Q: How does a binder cover a surface where exposed aromatic and aliphatic side chains lie among many charged ones, most of them acidic? The target is a DUF6438 domain-containing protein from Tenacibaculum, and the binder is a 92-residue minibinder.

Target: MKIFFLSVFLFALSCGAPKGDTNKTESNSEKETHEVAPPSVDKKEIEVNLYNRQLVLVLNDPKREDKTKEFLKNSGVQWKKKVFDNGTSKIAVVEIPNDKYDFWLNALGNSSEFKTVKVNAENVVEDLIKKEENTLLSMRKTGCFGDCPTYDITIDKQGIVSYNGKQYVLQKGKKEFQLTEKELETINNKLNKKKFSSFNDVYDNPKIMDLASTHILHDGKQVTIRLWNDDVPDELIDLHEYIEGILLKKKFFE

Starting binder: MTPKELAEESLRKAPPGGLNSFLLFFAGRYFYEKYRREFPDFEGLKRFLEEVFDQMLERAVREGRLSEELAEMFRRQFRRRLKFYKKEWLEE

The predicted pose of the binder on its target:
Amino acid sequence: MKIFFLSVFLFALSCGAPKGDTNKTESNSEKETHEVAPPSVDKKEIEVNLYNRQLVLVLNDPKREDKTKEFLKNSGVQWKKKVFDNGTSKIAVVEIPNDKYDFWLNALGNSSEFKTVKVNAENVVEDLIKKEENTLLSMRKTGCFGDCPTYDITIDKQGIVSYNGKQYVLQKGKKEFQLTEKELETINNKLNKKKFSSFNDVYDNPKIMDLASTHILHDGKQVTIRLWNDDVPDELIDLHEYIEGILLKKKFFE
Amino acid sequence: MTPKELAEESLRKAPPGGLNSFLLFFAGRYFYEKYRREFPDFEGLKRFLEEVFDQMLERAVREGRLSEELAEMFRRQFRRRLKFYKKEWLEE
Repeated sequence: MKIFFLSVFLFALSCGAPKGDTNKTESNSEKETHEVAPPSVDKKEIEVNLYNRQLVLVLNDPKREDKTKEFLKNSGVQWKKKVFDNGTSKIAVVEIPNDKYDFWLNALGNSSEFKTVKVNAENVVEDLIKKEENTLLSMRKTGCFGDCPTYDITIDKQGIVSYNGKQYVLQKGKKEFQLTEKELETINNKLNKKKFSSFNDVYDNPKIMDLASTHILHDGKQVTIRLWNDDVPDELIDLHEYIEGILLKKKFFE
Repeated sequence: MTPKELAEESLRKAPPGGLNSFLLFFAGRYFYEKYRREFPDFEGLKRFLEEVFDQMLERAVREGRLSEELAEMFRRQFRRRLKFYKKEWLEE
């Protein structure tokens, strides 16, 4: 920021030159700035100023909102407001501390805290909200003390799967594919066999270490399963088994 | 390949640190998908899958990679999954 002003001055000085013939003068034309007369609203200019240095972030783990705010604060990024929260998806507008957009898009986009990072502009918040409202389910797999596959998926209501392979998977990084009509119908049927809201928030046995957690998010509820003991409902086991079966058939794990 | 041989090969290929996740999530679904078309009825498939999984659990316990308590829990979870596989089999 301070360096920006110094650069400008250095250019001016380098010239000591006599470009004195530049009486650019042709114009008074700089006074013709008449174009600002449009009635309304110079809408583009106003909107650019309203969105200056703003990014829109979709949280990867909505239950970590407080930790995500701390991560942003420690990075020098200001949390401005939360613009969407339906229990399983949260979207926030933030302000970056300078105009190095590519740096911040890359830094925040590579962080595990966010599933989506975009420059704010007209309709960006609305479009992201529509995308999150179109989500059928999300599933996140955390690591264990070993070589457990870690990945995230989101399935939209049209059956498009967004996959992000992290560790101990054959397919690393972001991939997208379409479920068959039968696969999507089957997942919907399994999700509707029992009200998802009726499940416990957590199924765990803290006496057993080295297990990964599975987070399943649907219809405003997050269910976390770390130990798949006898109290886990059949409907959750069935859903999870079927989804991992699809990934296995597509060779994401081997 | 016999169930015992298949179990031994699968354990040899299983990640050393991810054995619990492998046994809980992948072994049952993986074997169902791989072998489901090689049997004329589900009861034959079920007996095959049970034998392979029992051999895997027994060997993992014998090698000190799995406790008997966890092995019994994983076997109970596998039996619960077999009823979902039966429904899938009959619907296909």

A: It needs nonpolar contact for the oily patches and polar partners for the charges it covers. The starting design approaches mainly with its second and fourth helices. All structures and outcomes here are computed predictions, plausible but never checked by measurement. Each round edits the reference, the best design so far.

Q: What does R76Q+R81I do in the binder's fourth helix?

A: It is predicted to be very harmful. Arg76 forms a salt bridge with target Asp230, while Arg81 lies against target Ile237 and pairs with Glu241. The variant has no reliable pose. Losing positive charge beside these acids is a likely cause, though the edits' shares cannot be separated here.

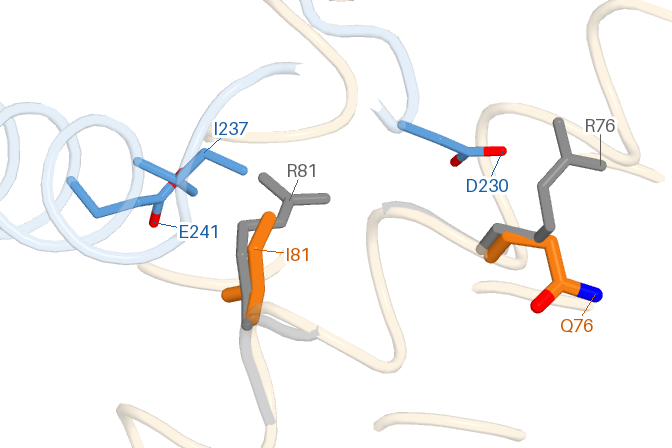
R76Q+R81I laid onto the reference pose near target Asp230, Ile237 and Glu241, with old side chains gray, new ones orange and target residues blue. Each close-up shows one of several predicted models, with close polar atoms joined by dashes; the description keeps to bonds found in a majority of the models.

Q: And R80A, on the same helix?

A: It scores far below the reference. Binder Arg80 hydrogen-bonds to the backbone of target Val232 and forms a salt bridge with Asp234. Alanine can do neither, which probably explains why the model finds no convincing placement.

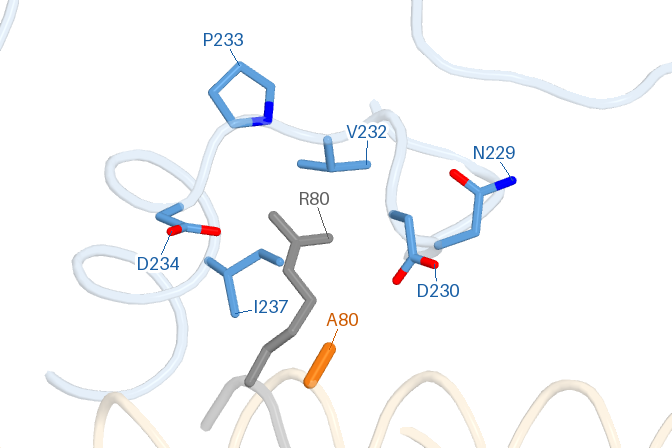
R80A beside target Val232, Pro233 and Asp234.

Q: What about S21A+E92L?

A: The pair is predicted to be harmless, with no gain, so the reference stays. Binder position 21, in the second helix, only grazes target Cys148 as serine or alanine. Position 92, at the binder's tail, makes no lasting contact either way, although the pose moves.

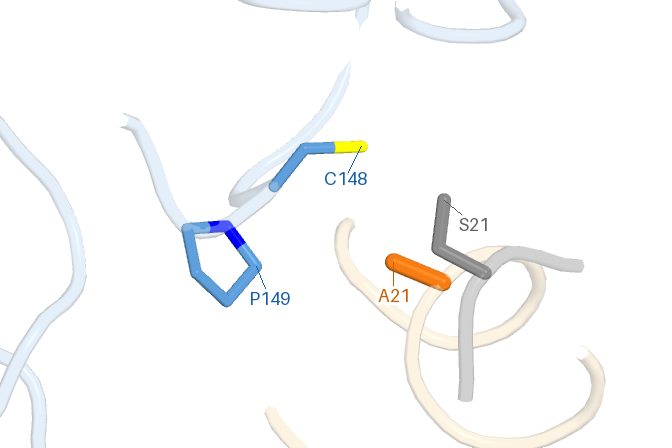
S21A near target Cys148 and Pro149.

Q: How does Q77Y fare in the fourth helix?

A: It scores level with the reference and is not kept. Binder Gln77 rests on target Trp228 and hydrogen-bonds to the backbone of Trp228 and Asn229. Tyrosine gives up those bonds but touches both Trp228 and Ile237, so added packing may offset the loss.

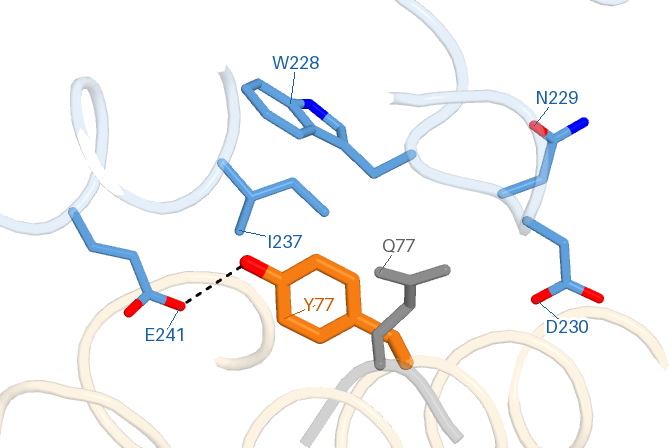
Q77Y among target Trp228, Asn229 and Ile237.

Q: What happens with R76Q alone?

A: It comes out behind in the prediction. The neutral glutamine only brushes target Asp230, so the salt bridge is gone. The pose shifts, separating binder Pro15 from target Asp147 and binder Met73 from target Asn229. The drop is smaller than with R76Q+R81I, suggesting that R81I adds harm of its own.

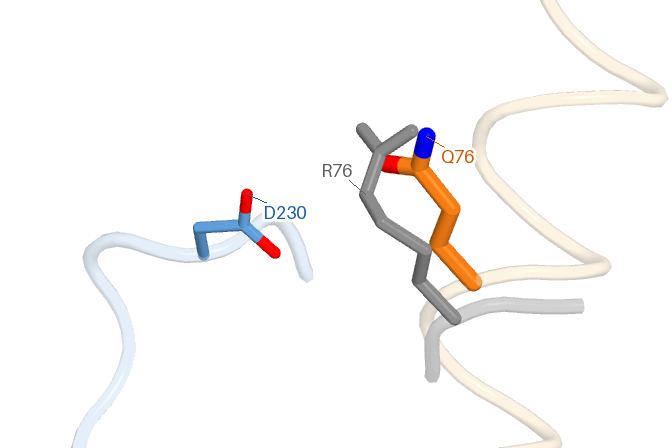
R76Q beside target Asp230.

Q: What about F25Y+R80W?

A: Together they are predicted to be severely harmful. Binder Phe25, in the second helix, sits against target Trp228 and His240, and Arg80 engages target Val232 and Asp234. No dependable pose remains. Losing the arginine could suffice, given R80A, so this says little about Tyr25.

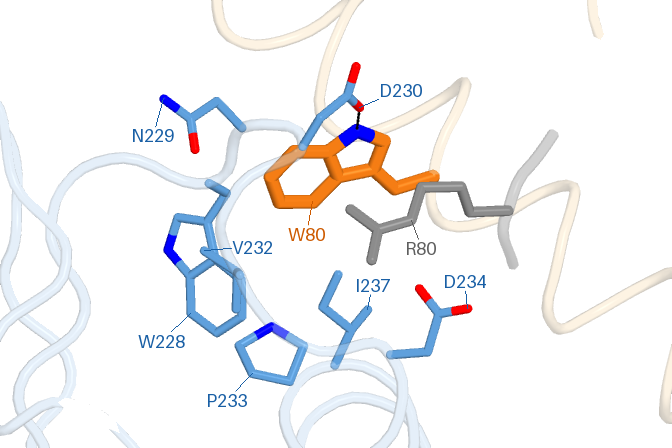
R80W near target Trp228, Val232 and Asp234.

Q: And R80Y by itself?

A: This comes out far behind in the prediction, again without a trustworthy pose. Tyrosine offers bulk and a hydroxyl, but no salt bridge to target Asp234. Small and aromatic replacements both fare badly, so the position appears to need arginine's charge and hydrogen-bond donors.

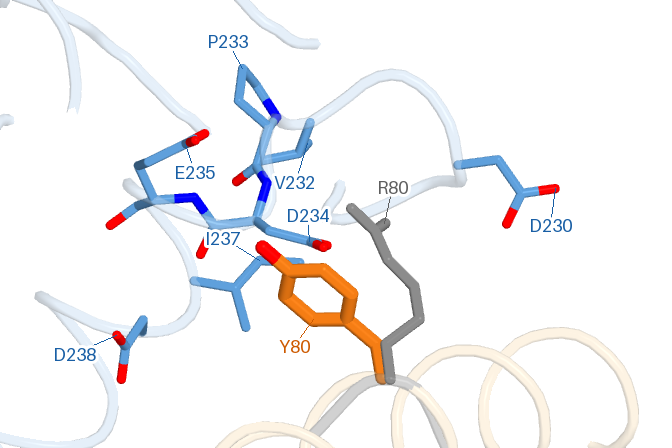
R80Y laid onto the reference pose near target Val232 and Asp234.

Q: What does L57A do in the binder's third helix?

A: It is predicted to be helpful and becomes the reference. Neither leucine nor alanine holds a steady contact with the target. The pose shifts, and binder Asn20, Leu24 and Lys83 lose contacts with target Leu211, Trp228 and Asp234, respectively. The contacts do not explain the gain; the binder's helices may settle differently around the smaller side chain.

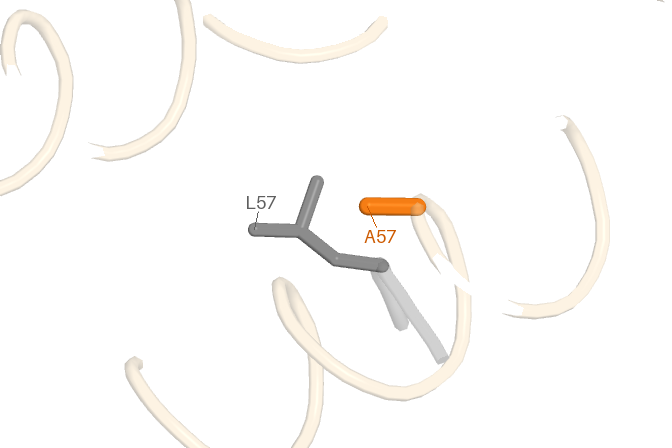
L57A, with no target residue close enough to draw.

Q: With Ala57 in place, how does Q77H do?

A: It scores below the new reference, where binder Gln77 touches target Trp228 and Asn229 and hydrogen-bonds to Asp230. Histidine contacts Trp228 and Ile237 without that bond. As the pose moves, binder Lys83 regains its salt bridge, but Pro15 leaves target Gly146 and binder Glu33 leaves target Leu248. Perhaps the smaller ring compensates for lost hydrogen bonding less well than tyrosine, though the two edits start from different references.

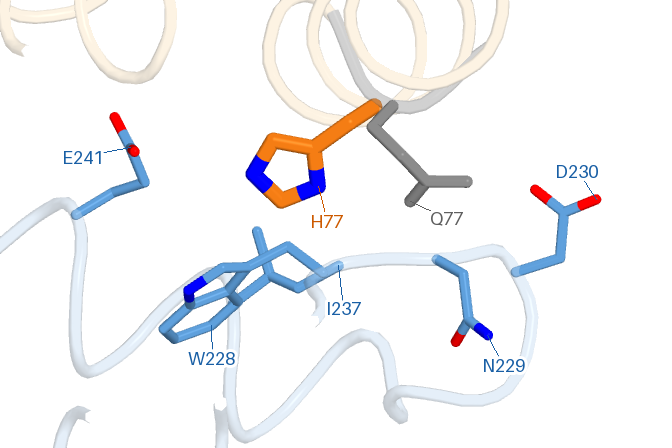
Q77H near target Trp228, Asp230 and Ile237.

Q: What about P16K+F25D?

A: The pair comes out ahead in the prediction and is carried forward. Binder Pro16, in a loop, touches target Phe145, whereas lysine finds no steady partner. Binder Phe25 lies against target Phe253 in the outgoing reference; aspartate instead meets Trp228 and forms a salt bridge with Lys141, despite the like charge of nearby Glu244.

The pose shifts too. Binder Gly18 gains a backbone hydrogen bond to target Asp210, and binder Asn20 bonds to target Met209's backbone and touches Leu211. Some packing on target Gly146, Leu227 and Leu248 goes. The new polar contacts may outweigh these losses, but neither edit can take sole credit.

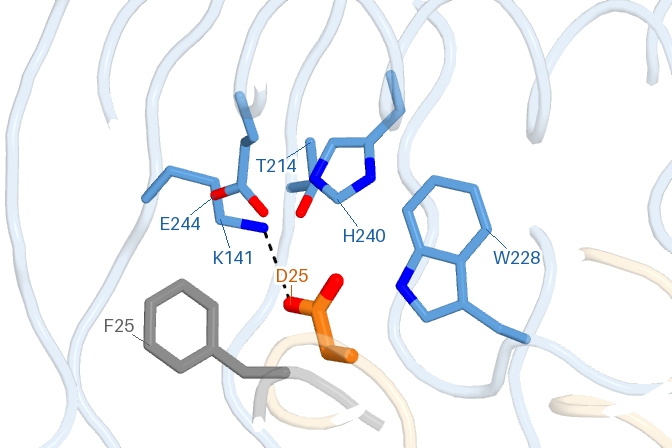
F25D, with the old binder laid onto the new pose, near target Lys141, Trp228 and Glu244.

Q: What follows from D25Y?

A: The variant scores far below the reference. Tyrosine lies against target Trp228 and His240 but cannot form the salt bridge with Lys141. Binder Gly18, Asn20 and Ser21 lose hydrogen bonds to the target loop spanning Met209 to Ala212. Contacts gained with target Leu227, Leu248 and Lys249 do not make up the difference. Asp25 seems to favor an arrangement that engages this loop.

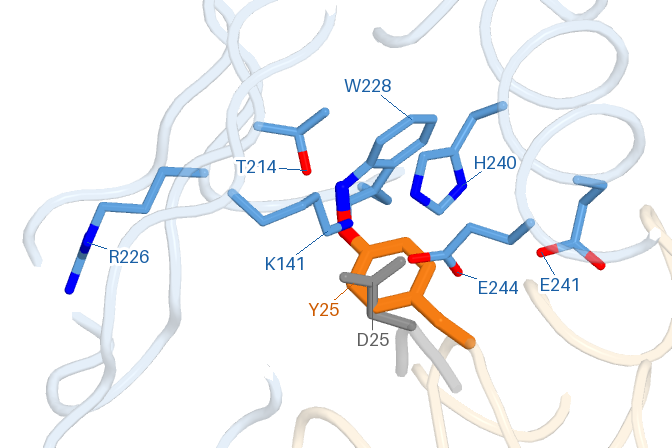
D25Y near target Lys141, Trp228 and His240.

Q: How does F26K+F84K fare?

A: It is predicted to do substantial harm. Binder Phe26, in the second helix, covers target Leu248 and Phe253, while binder Phe84, in the fourth, lies across target Asp234, Ile237 and Asp238. Lys26 instead pairs with target Glu254, and Lys84 with both aspartates, leaving Ile237. The pose shifts, and binder Gly18 and Asn20 lose their hold on the target loop. Exposed salt bridges probably repay little of the lost nonpolar burial, though the edits' effects are entangled.

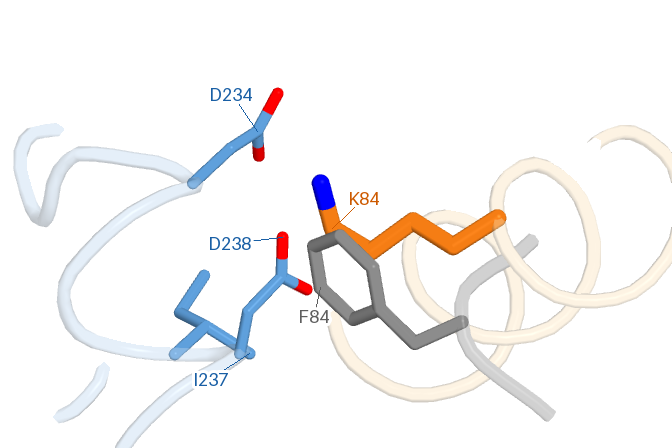
F84K beside target Asp234, Ile237 and Asp238.

Q: And G18V+F84K?

A: This combination comes out far behind in the prediction. Binder Gly18 bonds through its backbone to target Asp210, and Phe84 covers target Ile237 and the neighboring aspartates. The variant has no credible pose. Branched valine may strain the binder's loop, and lysine removes an aromatic face, but neither edit is isolated.

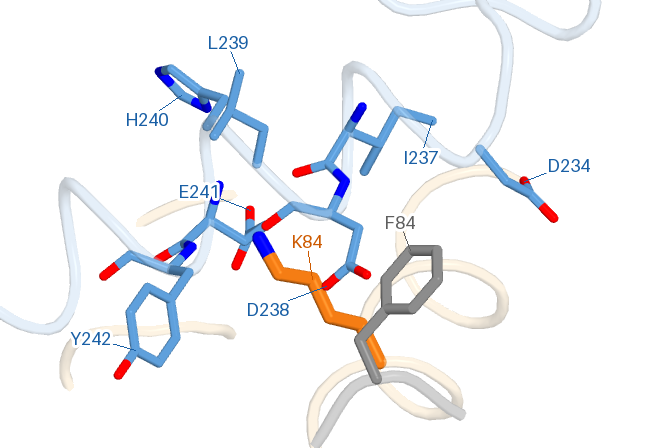
F84K laid onto the reference pose near target Asp234, Ile237 and Asp238.

Q: What does F26P do?

A: It scores far below the reference. Binder Phe26's contacts with target Leu248 and Phe253 vanish, and proline makes no stable replacements. Binder Leu24 also leaves target Leu227 and Trp228, and binder Asn20 loses its bond to target Met209. Proline lacks a backbone NH, so it may distort the helix as well as uncover the nonpolar patch.

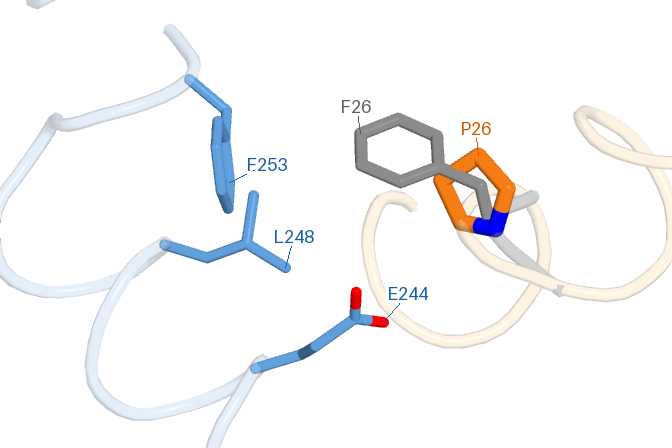
F26P near target Leu248 and Phe253.

Q: Which design is best overall?

A: The one carrying P16K+F25D+L57A, which scores far above the start and has a confidently predicted interface.

Final binder: MTPKELAEESLRKAPKGGLNSFLLDFAGRYFYEKYRREFPDFEGLKRFLEEVFDQMAERAVREGRLSEELAEMFRRQFRRRLKFYKKEWLEE

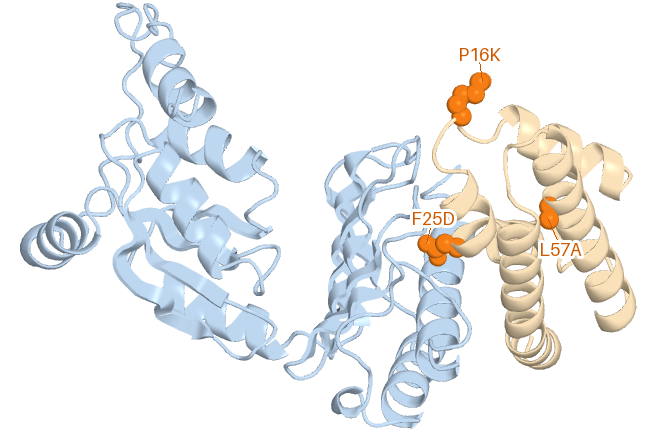
The final complex, with the target pale blue, the binder pale orange and side chains that differ from the start as orange spheres.

Q: What does this target want from a binder?

A: The predictions favor arginines facing its acids: most clearly binder Arg80 at target Asp234 and the Val232 backbone, then Arg76 at Asp230, and probably Arg81 at Glu241. They favor aspartate over tyrosine at binder position 25, opposite target Lys141, with binder Gly18, Asn20 and Ser21 hydrogen-bonding to the adjacent target loop. Glutamine suits binder position 77 beside target Trp228, and tyrosine is tolerated there in the starting design.

They also favor nonpolar cover, with binder Phe26 on target Leu248 and Phe253 and, less certainly, binder Phe84 on target Ile237. Away from the interface, alanine is preferred to leucine at binder position 57. The changes they argue against are neutralizing the arginines, histidine at 77, proline in the second helix, and trading both phenylalanines for lysines, even when new salt bridges appear.